# Helical recognition of an HPr domain

The binder covers a largely helical surface of the HPr domain-containing protein from Oribacterium sp. oral taxon 078. One target helix offers small alanines beside an aspartate and a lysine, while a neighboring stretch displays a hydrophobic patch of isoleucine, leucines and tyrosine. The binder, an 86-residue miniprotein, meets this surface with its first two helices. All structures and effects on binding are computed, and none has been tested experimentally.

Target sequence: MFSEKASGGTKMSTLNVMIPSAAGADDFVKKASGLPFDINLSAGSRVVDAKSILGILYLGVGKILQLTAASEELPYMKNTFSDYLV

Starting binder: NKELTEEEKEILKFIELVEKEAEKYFEEAKREREKGEVEMKEVVLEFLERLEKEVEKYEKKFEGVIAEEFKKLREKIKEMIEELKQ

This is the structural model for those sequences.
């Protein structure tokens, strides 16, 4: 149903995030959608596009998720999602 | 009475989950409106509008029973949006 995103051949960095509510999920998606690079969320084996509100609801709000993108984007990820870092 | 694949069953369960999340936040917005809290209404409206837009994409992406269920979900979300705007 939701497509997986793969970054072939590059190093990936992961941050732990928590999106506390559906309202937070909307804000999260707005921030993610403004980024010029691929970025995913995961919970266990489930991986979704971090730019999709339906993807986030599929993973669930109120729990720790893994936010993943290419390692060179890590400082930008930390800055953009600072309110969600755990 | 048609038999559904396991993938179709999983998608239908997800549609039900999305509906429940939309209803939860819709009811929260209605409760806060009774208290005079206008900011909660605007946050929930933005969430529901984003949700409706993404659900519409999946309605067009699928066919048959799945598309019909996404359509029903989209229509229900639209009714929630219209009620909150009244």
């Amino acid at each position: 149903m939701f497509s997986e995103k793969a970054s072939g051949g590059t190093k990936m960095s992961t941050l732990n995030v928590m999106i506390p509510s559906a309202a937070g999920a909307d804000d999260f998606v707005k921030k993610a959608s403004g980024l010029p690079f691929d970025i995913n969320l995961s919970a266990g084996s489930r991986v979704v596009d971090a730019k999709s509100i339906l993807g986030i609801l599929y993973l669930g709000v109120g729990k720790i998720l893994q936010l993943t993108a290419a390692s060179e984007e890590l400082p930008y990820m930390k800055n953009t999602f600072s309110d969600y870092l755990v | 009475n048609k038999e559904l694949t396991e993938e179709e069953k999983e998608i239908l369960k997800f549609i039900e989950l999305v509906e429940k999340e939309a209803e939860k936040y819709f009811e929260e917005a209605k409760r806060e409106r009774e208290k005079g809290e206008v900011e909660m209404k605007e946050v929930v409206l933005e969430f529901l509008e984003r949700l409706e837009k993404e659900v519409e994409k999946y309605e067009k992406k699928f066919e048959g029973v799945i598309a019909e269920e996404f359509k029903k979900l989209r229509e229900k979300i639209k009714e929630m949006i219209e009620e909150l705007k009244q």

Each step mutates the parent sequence, meaning the best binder so far.

## Step 1. V43A + L51Y

In binder helix 2, V43 rests on target A23 and L51 on target L54. Mutating this pair is predicted to strongly disfavor binding, and the parent stays. No reliable complex emerges. Lost nonpolar contact at 43 or crowding by tyrosine at 51 could be responsible.

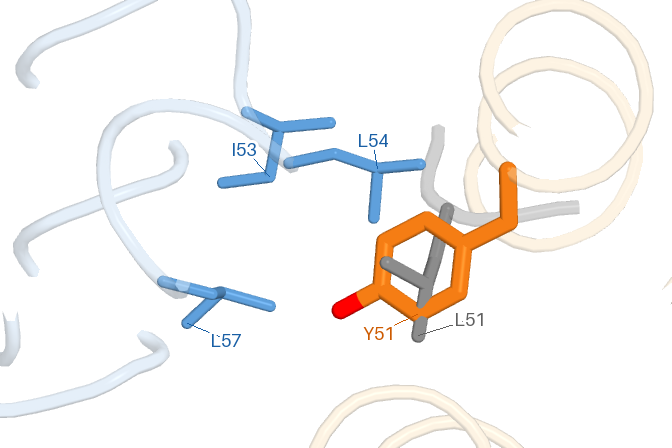
L51Y near target I53, L54 and L57, with the old side chain gray, the new one orange and target residues blue. These views use one predicted model apiece and draw its polar contacts as dashes; the discussion ignores those that don't recur across predictions.

## Step 2. V43F + R50I + E54T

Binder V43 touches target A23, R50 forms a salt bridge with target D26, and E54 hydrogen-bonds to target S52 and the backbone of I53 and L54. The variant loses much of its predicted affinity and is dropped. Its placement is uncertain, but isoleucine cannot form the salt bridge, and threonine is probably too short to replace glutamate.

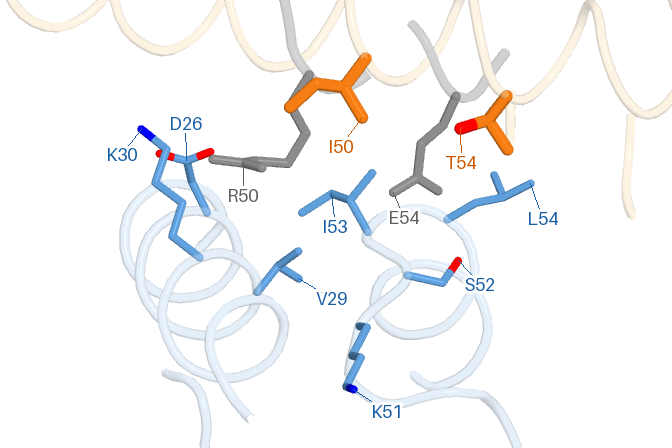
E54T and R50I beside target D26, K30, S52, I53 and L54.

## Step 3. E7D + F14M + F47Y

Binder E7 has no lasting contact, F14 covers target L54, L57 and Y58, and F47 meets target A22, D26, I53 and L57. This variant is expected to bind far less tightly than the parent, which stands. With no dependable binding geometry, disturbed aromatic packing is only a possible cause.

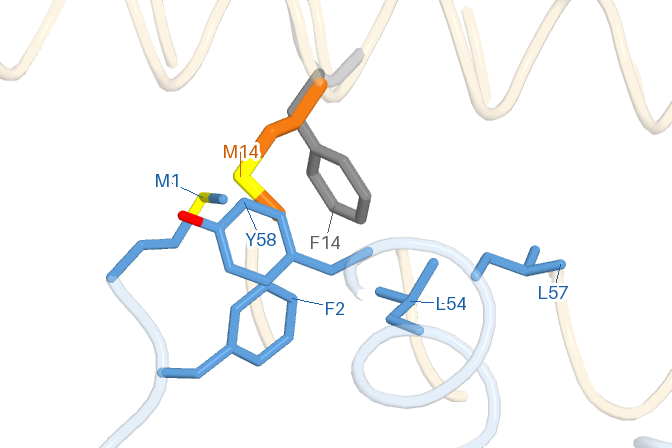
F14M, laid onto the parent's pose, near target L54, L57 and Y58.

## Step 4. V55S + Y58E + E63S

Binder V55 and Y58 both lean on target L54, while loop residue E63 has no steady partner. Together these mutations favor binding in the model, and all are carried forward. S55 and E58 only graze target L54, and binder L51 shifts from that leucine to target I53. Less bulk here may let helix 2 settle better.

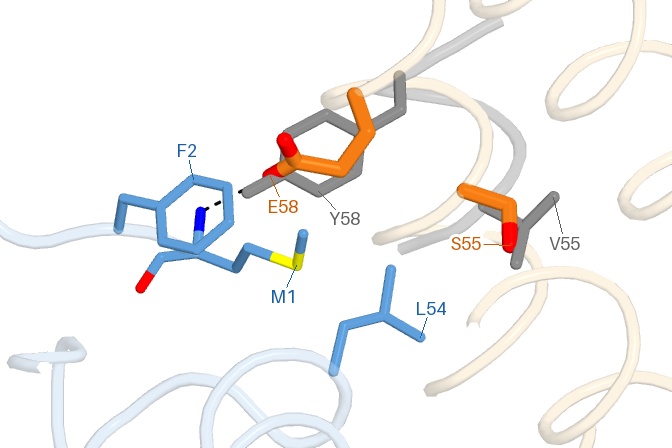
Y58E and V55S near target M1, F2 and L54.

## Step 5. N1S + E28K + E79A

Binder N1, E28 in helix 1 and E79 in helix 3 all lack persistent target contacts. The variant gains predicted affinity and becomes the parent sequence. The new residues do not engage the target either, although binder E21 replaces Y25 against target A22. The contacts do not explain the gain.

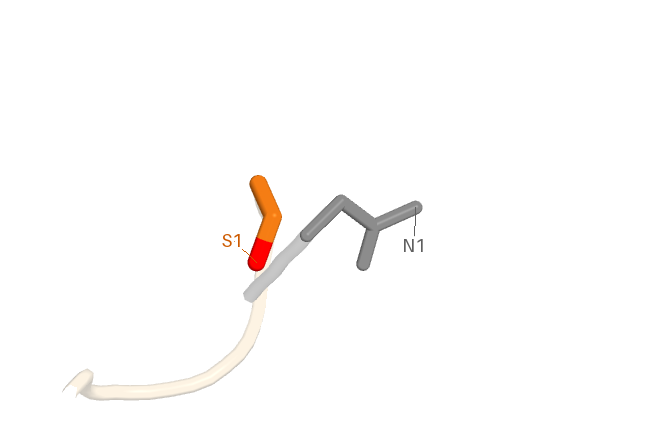
N1S, with no target residue near enough to draw.

## Step 6. F14Y + Y25F + L51F

Binder F14 now lies against target F2, L54, L57 and Y58, with Y25 on target A23 and L51 on target I53. Predicted binding is far weaker than the parent's, so the mutations are discarded. The complex is poorly defined. A hydroxyl in the hydrophobic patch or a ring at 51 might be hard to accommodate.

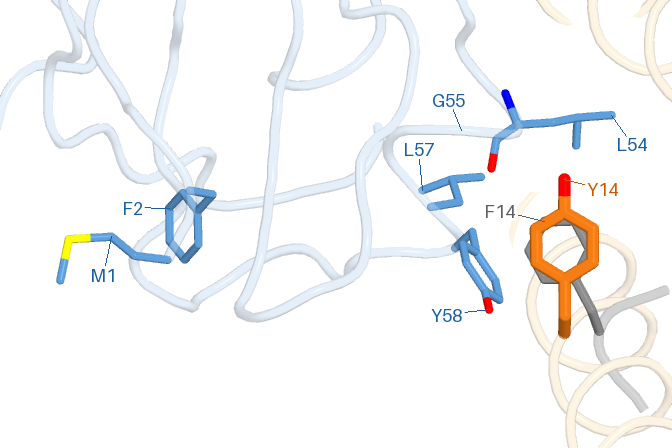
F14Y among target F2, L54, L57 and Y58.

## Step 7. F14A + F47K + E58D

Binder F14 covers the hydrophobic patch, F47 contacts target A22, A23, D26 and I53, and E58 touches target F2. These interface mutations are computed to disfavor binding heavily and are not kept. No trustworthy arrangement is found, plausibly because removing both rings strips away much of the nonpolar contact surface.

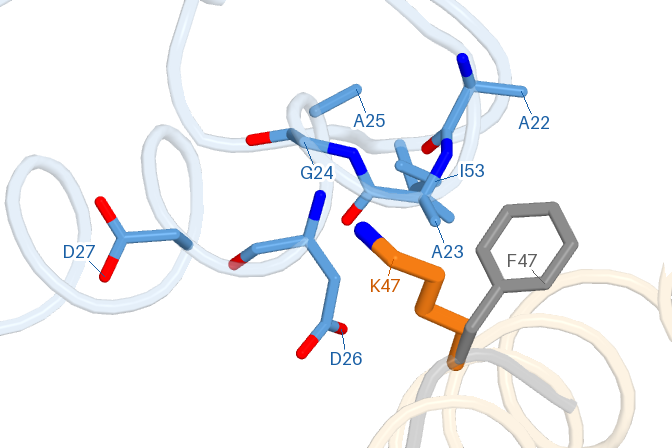
F47K, overlaid on the parent's pose, near target A22, A23, D26 and I53.

## Step 8. Y25F + F47R

Binder Y25 and F47 both touch target A23, and F47 extends across to target I53. The variant suffers a large loss of predicted affinity, leaving the parent in place. The model cannot position it reliably. Arginine could in principle pair with target D26, but its charge probably suits the surrounding nonpolar residues poorly.

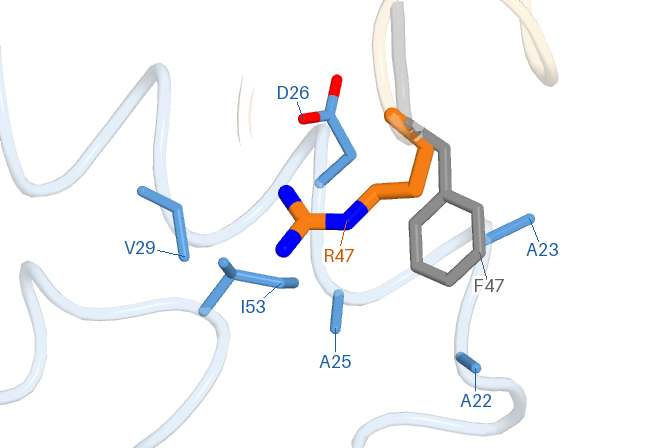
F47R, overlaid on the parent's pose, near target A22, D26, V29 and I53.

## Step 9. E21M + Y25V + R50M

Binder E21 and Y25 touch target A22 and A23 respectively, and R50 pairs with target D26 while lying along V29 and I53. The variant is modeled to bind much less tightly and is rejected. M21 moves to target L57, V25 loses contact, and M50 keeps arginine's neighbors without the salt bridge. Binder E54 also loses its backbone hydrogen bonds. These losses may outweigh a new bond from binder E58 to the backbone of target M1.

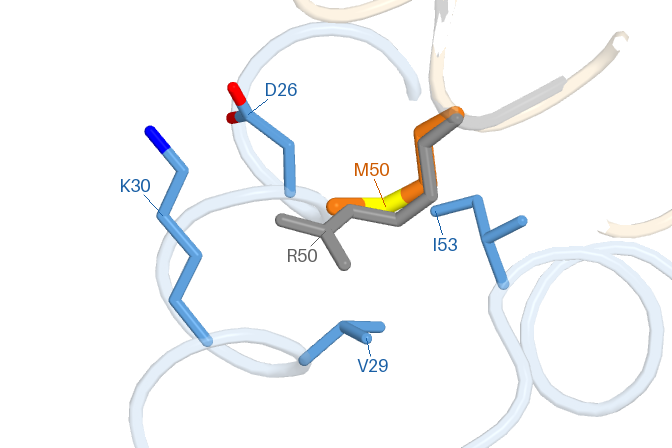
R50M against target D26, V29, K30 and I53.

## Step 10. E46S + M80R

Binder E46 forms a salt bridge with target K30 but sits near the like charge of target D26. Binder M80 has no steady contact. The mutations are predicted to favor binding, and both enter the parent sequence. S46 hydrogen-bonds to target D26 and K30, while R80 stays unengaged. A hydroxyl can both donate and accept, so serine likely serves both partners while relieving repulsion, though its effect is not isolated.

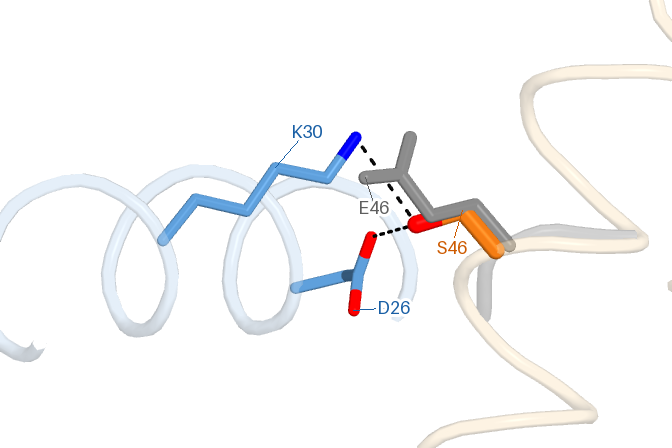
E46S facing target D26 and K30.

## Step 11. E10D + F14N + E21L

Binder E10 now forms a salt bridge with target R46 and a hydrogen bond with target Y58. Binder F14 covers the hydrophobic patch, and E21 touches target A22. Computed affinity falls steeply, and the parent is retained. The shorter D10 scarcely reaches its partners, N14 keeps only target Y58, and L21 turns to target L57. Weaker polar pairing and a less covered patch probably both contribute.

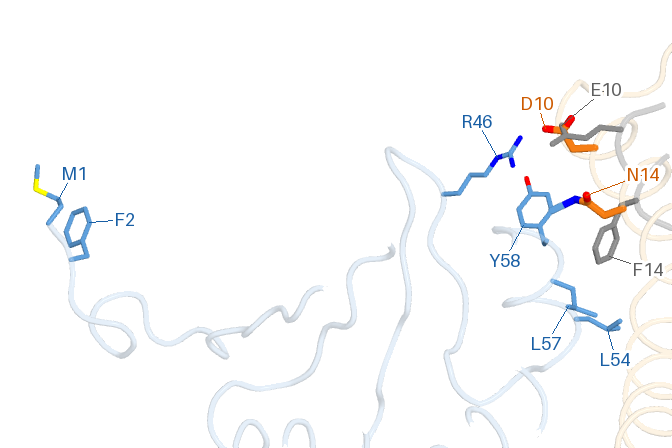
F14N and E10D near target R46, L54, L57 and Y58.

## Step 12. S46A + R50S + E58L

Binder S46 bonds to target D26 and K30, R50 pairs with the same aspartate, and E58 brushes target L54. This variant is expected to bind far more weakly than the parent and is set aside. It has no well-defined docking position, perhaps because the polar grip on target D26 is largely removed.

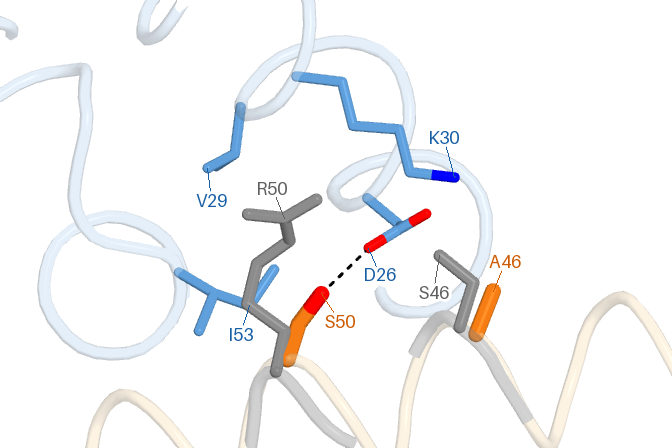
R50S and S46A beside target D26, V29, K30 and I53.

## Step 13. K28E + S46E + E58Y

Starting residues return at binder K28, which lacks a partner, S46, which bonds to target D26 and K30, and E58, which skims target L54. The reversions strongly disfavor predicted binding and are not adopted. E46 regains both the salt bridge to target K30 and its proximity to D26, binder Y58 rests on target L54, and E28 remains unengaged. Repulsion or bulk may cost more than the restored contacts provide.

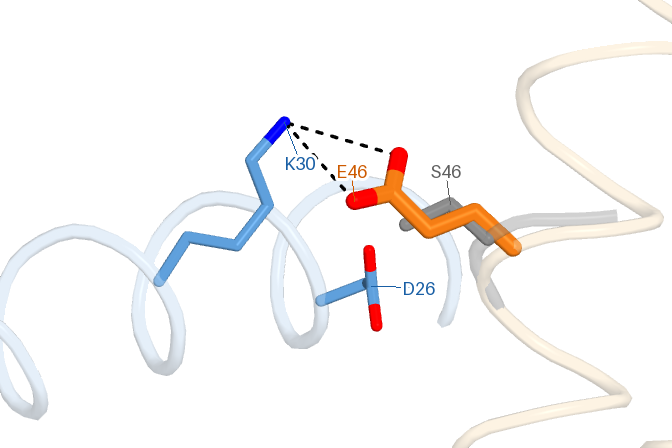
S46E facing target D26 and K30.

## Step 14. F47Q + E58N + F62Y

Binder F47 spans target A22, D26 and I53, E58 grazes target L54, and F62 has no stable contact. The variant loses a great deal of modeled affinity, so the parent stays. Q47 retains only target D26, N58 and Y62 make glancing contacts, and binder E21 and Y25 leave the target alanines. Glutamine seems unable to link the target helices as the ring does.

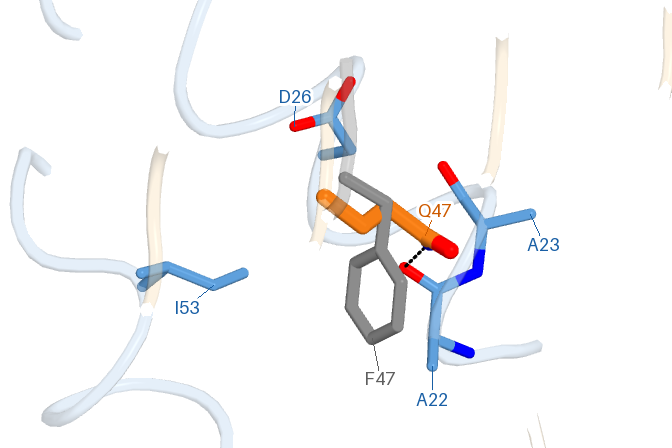
F47Q near target A22, A23, D26 and I53.

## Step 15. F14W + S46N + F47V

Binder F14 sits on target L54, L57 and Y58, S46 bonds to target D26 and K30, and F47 spans target A22, D26 and I53. Binding is predicted to be much weaker than the parent's, and nothing is kept. W14 trades target L57 for F2 and hydrogen-bonds to the backbone of target L54. N46 loses serine's bonds, and V47 misses target A22. The new contacts apparently cannot compensate.

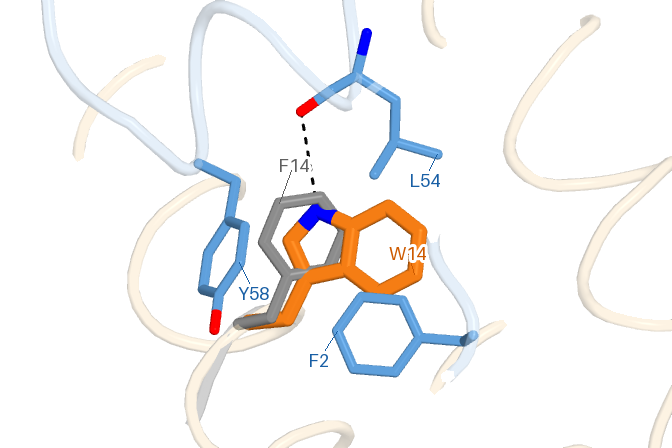
F14W, with the parent laid onto the new pose, near target F2, L54 and Y58.

## Step 16. I11M + L51I + F62L

Binder L51 contacts target I53, whereas I11 and F62 have no regular target partners. The mutations have a roughly neutral influence on predicted binding, and the parent is unchanged. I51 still meets target I53, and M11 and L62 stay unengaged. These hydrophobic exchanges seem tolerated, even though binder E21 leaves target A22.

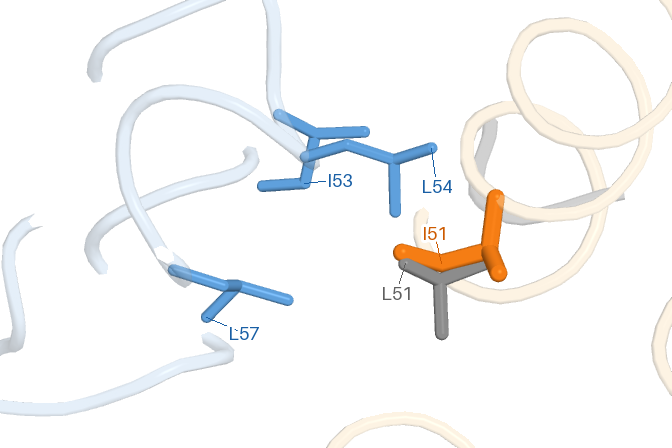
L51I beside target I53, L54 and L57.

## Step 17. F14I + V43W + F47Y

Binder F14 covers the hydrophobic patch, V43 just reaches target A23, and F47 meets target A22, D26 and I53. The variant loses predicted affinity and is dropped. Y47 preserves the ring's contacts and W43 covers target A22 and A23, but I14 exchanges the target leucines for M1 and F2. That shift, with the loss of binder E54's bond to the target L54 backbone, may explain the decline.

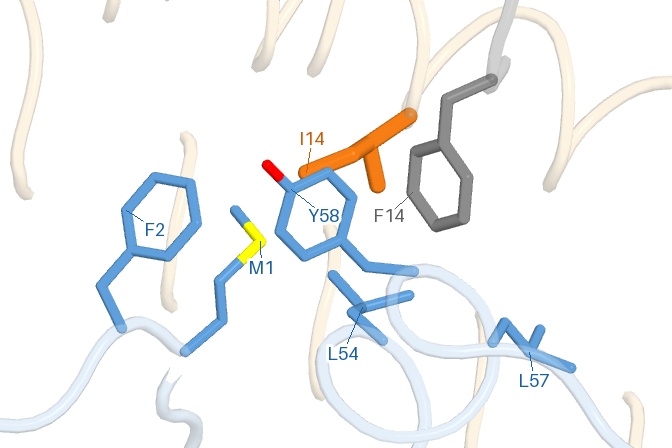
F14I among target M1, F2, L54, L57 and Y58.

## Step 18. F14L + F47V + E58R

Binder F14 lies on target L54, L57 and Y58, F47 links target A22 and D26 to I53, and E58 brushes target L54. The variant is computed to bind far less tightly, and the parent remains. L14 holds only target Y58 and V47 only target D26, while R58 rests on target L54. Hydrophobicity without the breadth of a ring appears insufficient.

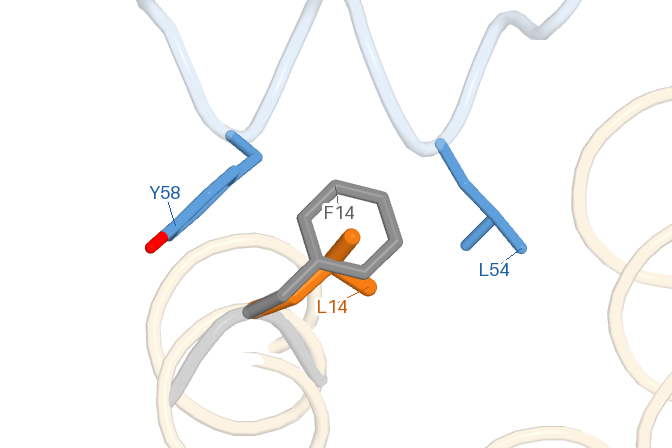
F14L, with the parent laid onto the new pose, near target L54 and Y58.

## What the target wants from a binder

The best design is the parent sequence from step 10, carrying N1S + E28K + E46S + V55S + Y58E + E63S + E79A + M80R. It is predicted to bind far better than the starting binder, through a confidently modeled interface.

Final binder: SKELTEEEKEILKFIELVEKEAEKYFEKAKREREKGEVEMKEVVLSFLERLEKESEKEEKKFSGVIAEEFKKLREKIKARIEELKQ

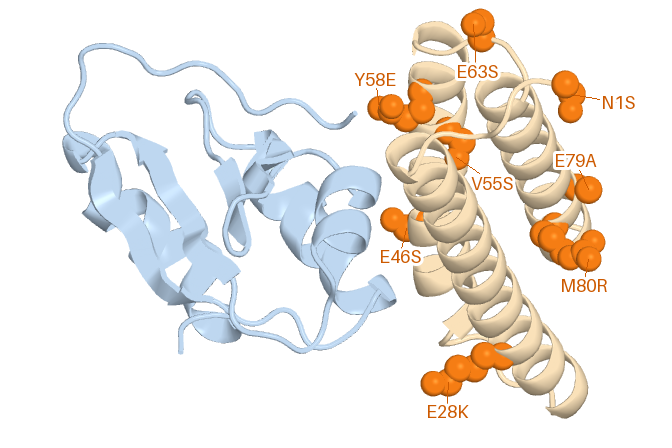
The final complex, with the target pale blue, the binder pale orange and side chains that differ from the start as orange spheres.

The predictions favor phenylalanine at binder position 14, over target L54, L57 and Y58, and at 47, across target A22, D26 and I53. Every variant replacing either ring fares worse, although always alongside other mutations. Binder V18 and a leucine or isoleucine at 51 complete the nonpolar center, with E21 and Y25 at the rim on the target alanines.

Around this center, the favored polar groups match their partners in reach and charge. Binder E10 meets target R46 and Y58, R50 pairs with target D26, and E54 bonds to target S52 and the adjoining backbone. A neutral serine at binder 46 suits the opposite charges of target D26 and K30, and the best model has polar residues at binder 55 and 58.

The predictions argue against small or charged replacements for the phenylalanines, an aromatic ring at binder 51, shortening the long charged side chains at 10, 50 and 54, and placing an acid beside target D26.